# Side-chain edits in a minibinder against a Sutterella sigma factor

The target was a sigma-70 family RNA polymerase sigma factor from Sutterella.

Target sequence: MKRVWEDVKKKAADEPLIRIVDDEDEVRESLGFMLECEGFRTASYASGAEFLRDFDSGRPGVVLLDVRMPELSGPELQQRLNAMHSKVPVVFITSYSDIQAAIDTLKAGAADFLLKPVDPEKLITLVRILTERSTLAAEGAEVPSSLASAVASLTDRPRRVLELMMQGLDNAAIAEHLGLSVRTVEVHRAAVYKALGVHSVRQFQKLMPDLGKILGEAGPTS

Starting minibinder sequence: PTIKQKIFRLILIAFFYAKQGNKEKAYQLMDELGALADELGNPDPEFMKRYDKNWSMIEELMQ

The predicted pose of the binder on its target:
């Protein structure tokens, strides 16, 4: 039984915070409602200036950031956070027309971006992974930021394959579980390996403890 | 997921479709939301206040 859960409870004053930065009241309300009902603590800000006034980079969590905002844009706010050496992950929520700007934010260090209409399961999964990474970093337990980003970068199918690999299923079992061919599972498994930067089962196995923490499987009861 | 979880997730999806002008998809999801809300019954007043607020936001976008 791991003491990690007890350490998280001991730091309850530093409970992770999902910050929602968007100039549209309706976007903040809709995202806030869904995330709070999923059990996340949220705070919302109508502008980058309002956010910066309140931002504590020592408090773990995530920043959900709109690309287009008046006065201080999402990318400009990201640059401010980078200049502060903030370790809090930034995720952009963006429209299709802003895809190039979203790609540029990834190059500038954003953890990911999500296209509108936002898929709630993708958002919840990404926020959970990045919150866990941010929390562990704040506790001094190092999870490589590149590993958390690599997991967060996986699309739905490779991500499901990773989850089943963590449960110990072989390719045939994964294929049966997902209703895919074994060849298709091999393609997704290769995509997982490429994203994680590993070339062998042994290298993957060395990452499993950290992957478990990122995916939430290393909790007190998992 | 719970009925409440299905509701907030569908509200988010319907909201973004309405913002994009996809009224057909938004209306389809709002029909689904109404059925789930009926199944849930009368939850606490704070949940219902936010549910009604989000429902109204979506309707206004489709006007």

All structures were predicted, and effects on binding were judged from computed interface scores, not measured.

## Around target residues E29, E36 and P117

The first candidate carried R50Y, in the binder's third helix, and was predicted to impair binding severely relative to the starting design. R50 had formed salt bridges with the target's E29 and E36 while resting against its F33. With tyrosine there, the binder could not be placed reliably on the target. Tyrosine offers a ring for packing but no positive charge, so the loss of the salt bridges was a likely cause.

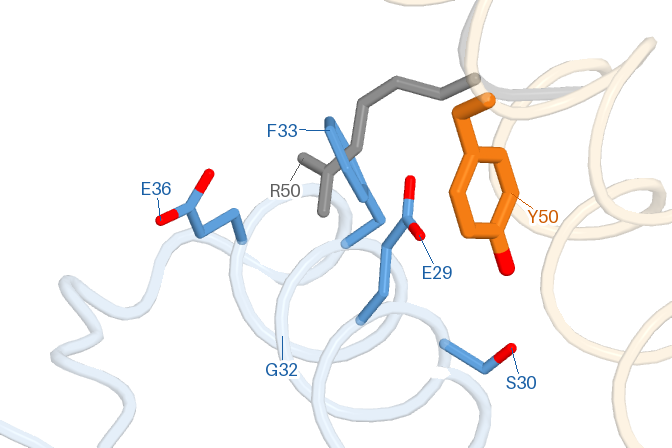
R50Y with target residues E29, S30, G32, F33 and E36, showing the old side chain in gray, the new one in orange and the target's residues in blue. In every panel, a dashed line is a polar contact in that particular model; the discussion ignores those that don't recur across predictions.

R50Q, at the same position, was far inferior to the starting design by the score. Again no dependable arrangement of the complex emerged. Glutamine is flexible and can donate hydrogen bonds, but it is neutral and shorter than arginine. Together, the two replacements suggested that neither bulk nor polarity alone could stand in for a long cationic side chain reaching both target glutamates.

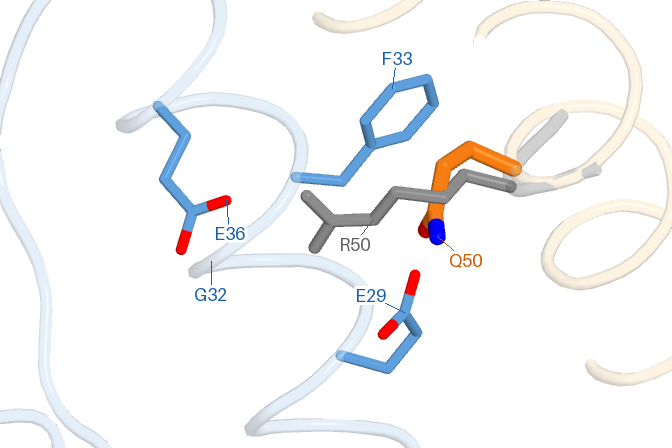
R50Q, overlaid on the earlier design's pose, with target residues E29, G32, F33 and E36.

In the binder's first helix, F16L was expected to reduce affinity sharply. F16 had lain against a target loop at K116, P117 and V118, whereas the leucine candidate had no well-defined binding mode. Leucine is hydrophobic too, so the size and flat face of the ring probably mattered; aromatic rings often stack favorably on proline. The starting design remained the current lead.

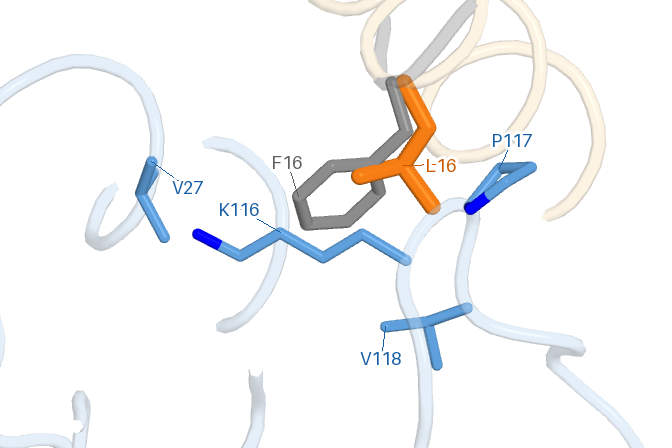
F16L, overlaid on the earlier design's pose, with target residues V27, K116, P117 and V118.

## Along the binder's first helix

The next candidate, F8N, was predicted to improve binding and became the current lead. F8 had touched the target's M34 and C37. Asparagine kept both contacts, also met the target's F33, and formed a hydrogen bond to that residue's backbone. The gain could have come from the hydrogen bond or from a smaller side chain fitting more easily against the target helix, and this edit alone could not separate the two.

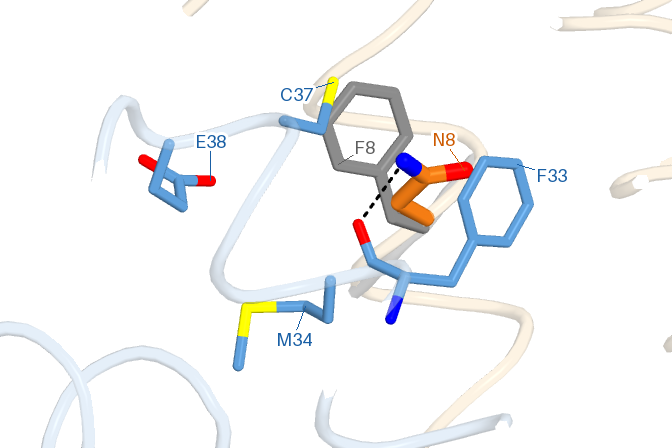
F8N beside target residues F33, M34, C37 and E38.

Added to that design, I11Q was inferior by the score and was set aside. I11 had packed against the target's F33, which glutamine only grazed. Elsewhere, the binder's Q20 gained a hydrogen bond to the backbone of target K116, but binder N8 lost its bond to the F33 backbone and binder N54 lost its bond to target E29. Replacing a branched hydrocarbon with a polar amide may have loosened the packing around F33 and let the binder shift.

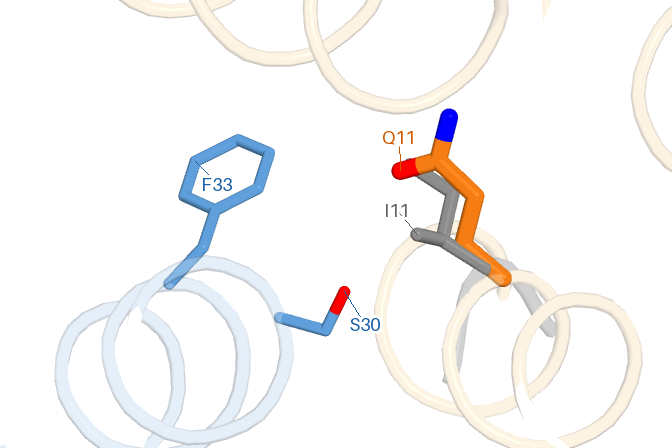
I11Q beside target residues S30 and F33.

The charge reversal R9E was expected to reduce affinity greatly. In the current lead, R9 formed salt bridges with the target's E38 and E121 and lay against its P120 and I124. The glutamate candidate gave no trustworthy model of the complex. A negative charge next to two target carboxylates would plausibly turn attraction into repulsion, and the shorter side chain would also offer less surface for packing.

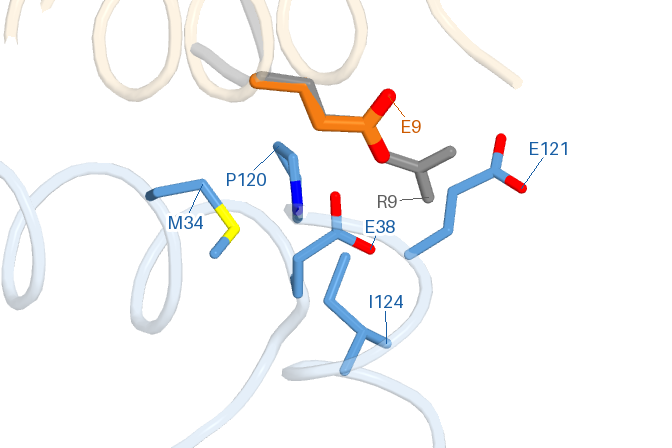
R9E, overlaid on the earlier design's pose, with target residues M34, E38, P120, E121 and I124.

With F15T, the candidate was far superior by the score, and the current lead now carried both N8 and T15. F15 had contacted the target's E26, V27 and S30; threonine kept E26 and S30. Other binder residues adjusted: R9 gained packing with target M34, F16 with V27 and K19 with E24, while L12 lost its contact with target P120. A small hydroxyl-bearing residue may suit this largely polar patch better than a ring does, and removing the bulk may have let the helix settle more favorably.

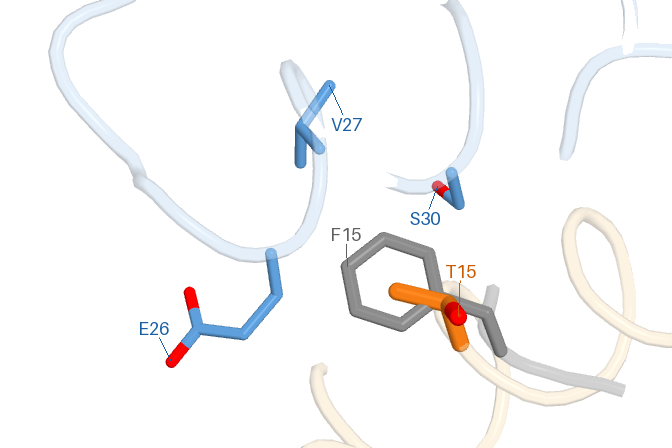
F15T beside target residues E26, V27 and S30.

## The target's acidic residues and a binder loop

R50Q was then tried on the design carrying N8 and T15, and was again predicted to impair binding severely. Arginine had still been pairing with the target's E29 and E36 and packing against E29 and F33, and without it the binder's placement became uncertain. The improvements in the first helix had apparently not relieved the dependence on this charge in the third.

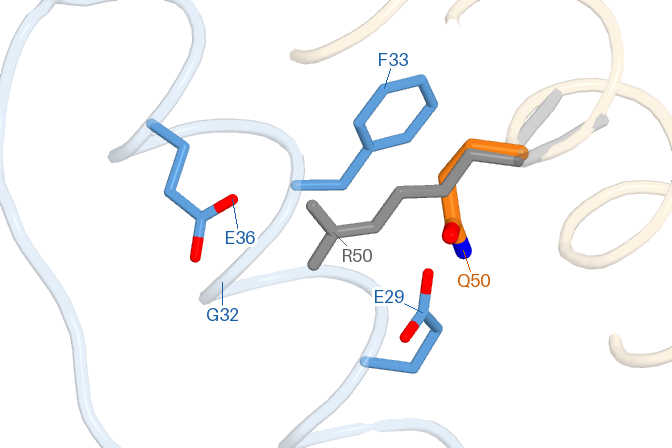
R50Q, superimposed on the earlier design's pose, with target residues E29, G32, F33 and E36.

N22D, in a binder loop, left predicted binding essentially unchanged and was not carried forward. Neither asparagine nor aspartate made a consistent contact with the target. In contrast to R9E, this added negative charge was tolerated, probably because it sat away from the target's acidic side chains.

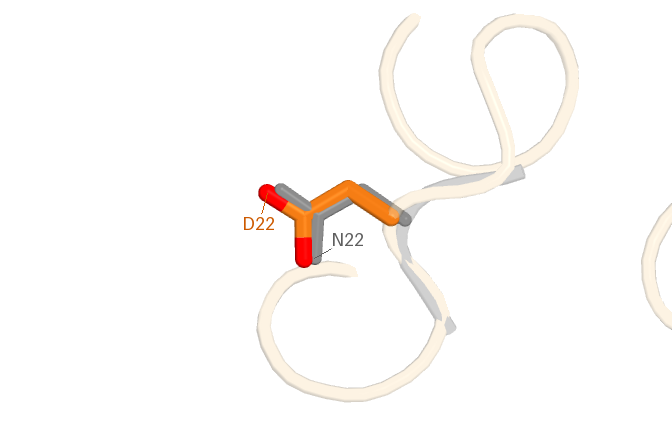
N22D, with no target residue near enough to be drawn.

Near the start of the binder's first helix, Q5E was expected to reduce affinity by a wide margin. Q5 had rested against the target's C37 and E38 and formed a hydrogen bond with E38. No reliable complex was predicted for the glutamate candidate. The two side chains are almost the same shape, which pointed to chemistry as the cause: an amide able to donate a hydrogen bond had become a carboxylate facing another carboxylate.

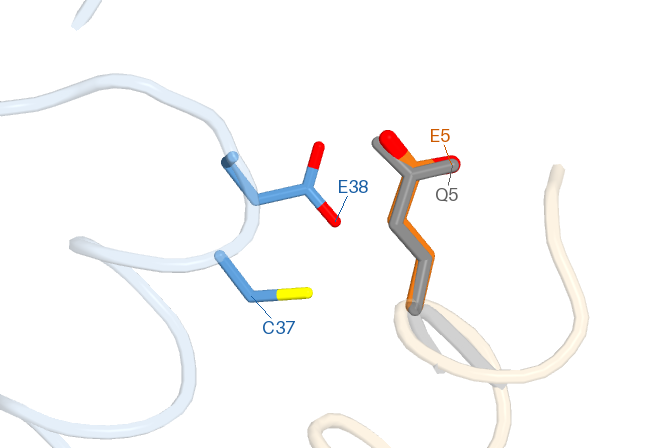
Q5E, overlaid on the earlier design's pose, with target residues C37 and E38.

## Around target residues F33 and C37

The candidate with F47A, in the binder's third helix, was far inferior to the current lead by the score. F47 had packed against the target's F33, and trimming it to a methyl group left the binding mode unresolved. The binder's N8, I11 and R50 also touched F33, so alanine may have opened a gap in the group of side chains surrounding that ring.

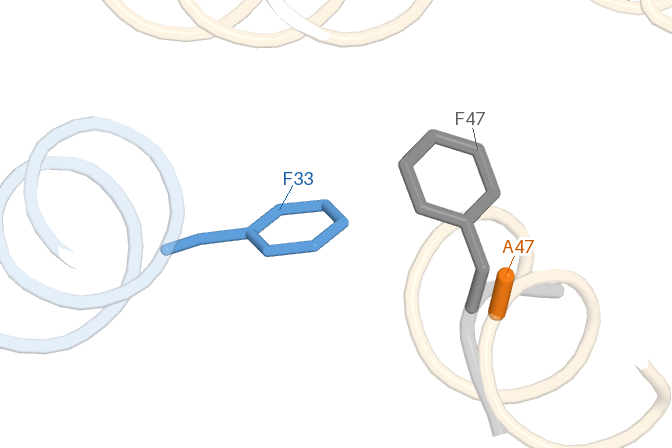
F47A, overlaid on the earlier design's pose, with target residue F33.

Back in the first helix, N8A was expected to enhance affinity greatly, giving a new current lead with A8 and T15. Alanine could not make asparagine's hydrogen bond to the backbone of target F33, yet it still contacted F33, M34 and C37. The binder's Q5 gained a hydrogen bond to the backbone of target C37, and binder F47 now reached C37 as well. The asparagine hydrogen bond was therefore dispensable, and small size looked like the better explanation for the progression from phenylalanine to asparagine to alanine. Alanine also favors helices and has no polar side chain to strip of water, either of which may have helped.

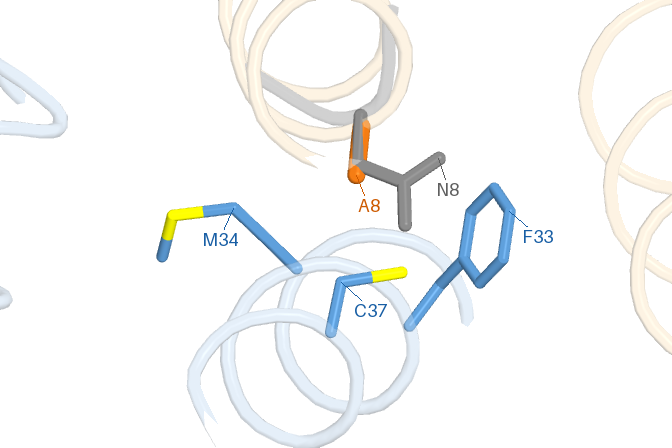
N8A beside target residues F33, M34 and C37.

Y51V, in the binder's third helix, was about level with the current lead by the score and was not kept. Tyrosine had only brushed the target's F33, whereas valine packed against it. The closer contact brought no evident advantage, a reminder that an added contact in a model need not mean a better design.

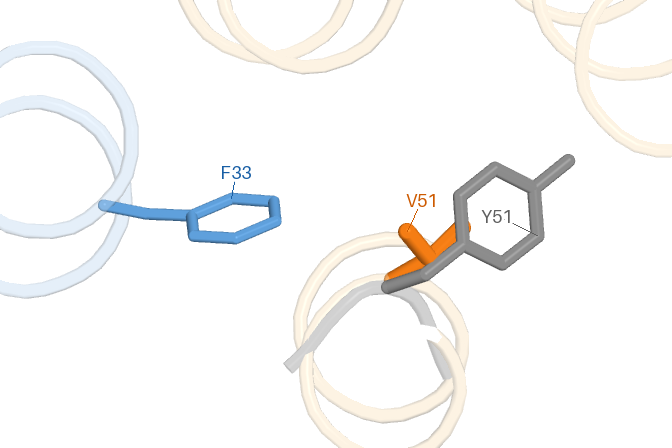
Y51V beside target residue F33.

For F47V, little change in affinity was expected, and the current lead kept its phenylalanine. F47 had contacted the target's F33 and C37, while valine made only glancing contact with F33. The binder's K4 picked up a contact with C37, which may have offset the loss. Valine retains more hydrocarbon than alanine, but F47A had been tested before N8A was adopted, so the difference between their outcomes could not be assigned to side-chain size alone.

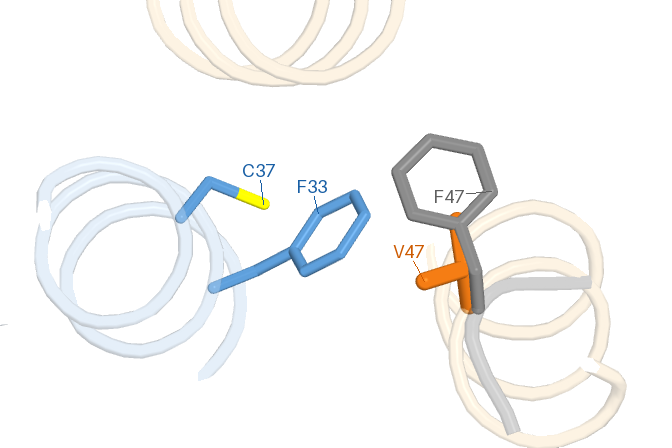
F47V beside target residues F33 and C37.

The edit Q5F was predicted to impair binding. In the current lead, Q5 touched the target's C37 and E38 and formed a hydrogen bond to the C37 backbone. Phenylalanine kept only the packing against C37. Like glutamate before it, phenylalanine has no side-chain hydrogen-bond donor, so both results fit a preference for one here. The milder penalty for the ring could reflect its lack of negative charge, although the two edits were made on different designs.

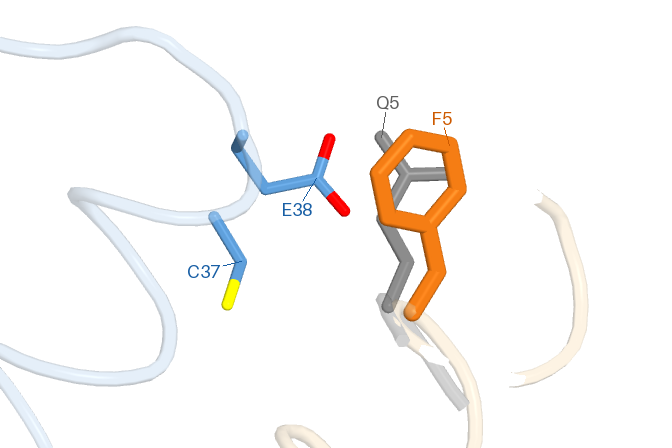
Q5F beside target residues C37 and E38.

A candidate with F47H was comparable to the current lead by the score and did not replace it. Histidine preserved the contact with the target's F33 but not the one with C37. Along with the valine result, this suggested that with A8 in place, binder position 47 required neither phenylalanine nor its own contact with C37.

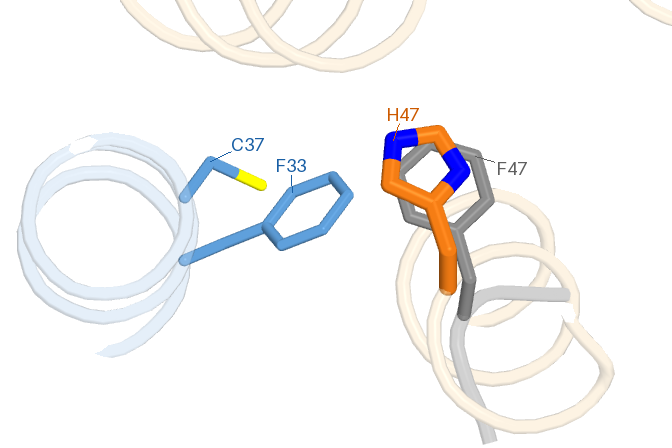
F47H beside target residues F33 and C37.

A8L, in the binder's first helix, was expected to reduce affinity markedly. Leucine touched the same target residues as alanine had: F33, M34 and C37. The losses appeared in its neighbors, as binder Q5 gave up both its packing and its backbone hydrogen bond with target C37, and binder R9 lost contact with target I124. The larger side chain probably held this end of the helix away from the target, in keeping with the gains seen as position 8 became smaller.

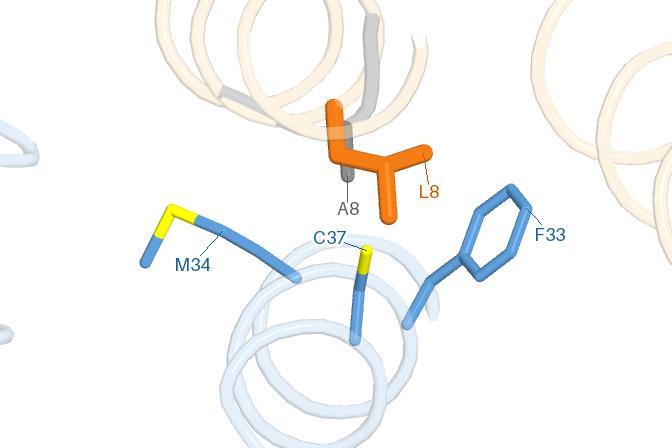
A8L beside target residues F33, M34 and C37.

## The interface as a whole

The best design overall was the candidate produced by N8A. It differed from the starting sequence by F8A and F15T, was far superior to it by the score, and had a confidently predicted interface.

Final minibinder sequence: PTIKQKIARLILIATFYAKQGNKEKAYQLMDELGALADELGNPDPEFMKRYDKNWSMIEELMQ

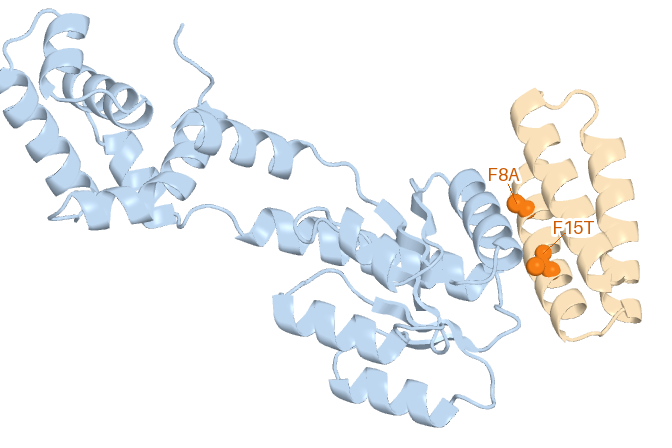
The whole final complex, with the target in pale blue, the binder in pale orange and the side chains that differ from the start as orange spheres.

The predictions favored a binder that met the target's glutamates with positive charge: R9 facing E38 and E121, and R50 facing E29 and E36. They also favored an aromatic ring at binder position 16 against the target loop around P117, a hydrophobic residue at position 11 against target F33, and a neutral amide at position 5 beside target C37 and E38. Binder position 47 accepted phenylalanine, valine or histidine once A8 was present, and the single edits at positions 22 and 51 made little difference. Other contacting binder residues, including L12, K19 and K53, were never varied, so their preferences remained unknown.

Small side chains were preferred at two binder positions: alanine at 8, against the target helix, and threonine at 15, beside target E26 and S30. The predictions argued against bulk at either site, against acidic residues at 5 or 9, and against giving up the charge at 50 or the ring at 16. They likewise disfavored phenylalanine at 5, a polar amide at 11 and, in the one design where it was tried, alanine at 47.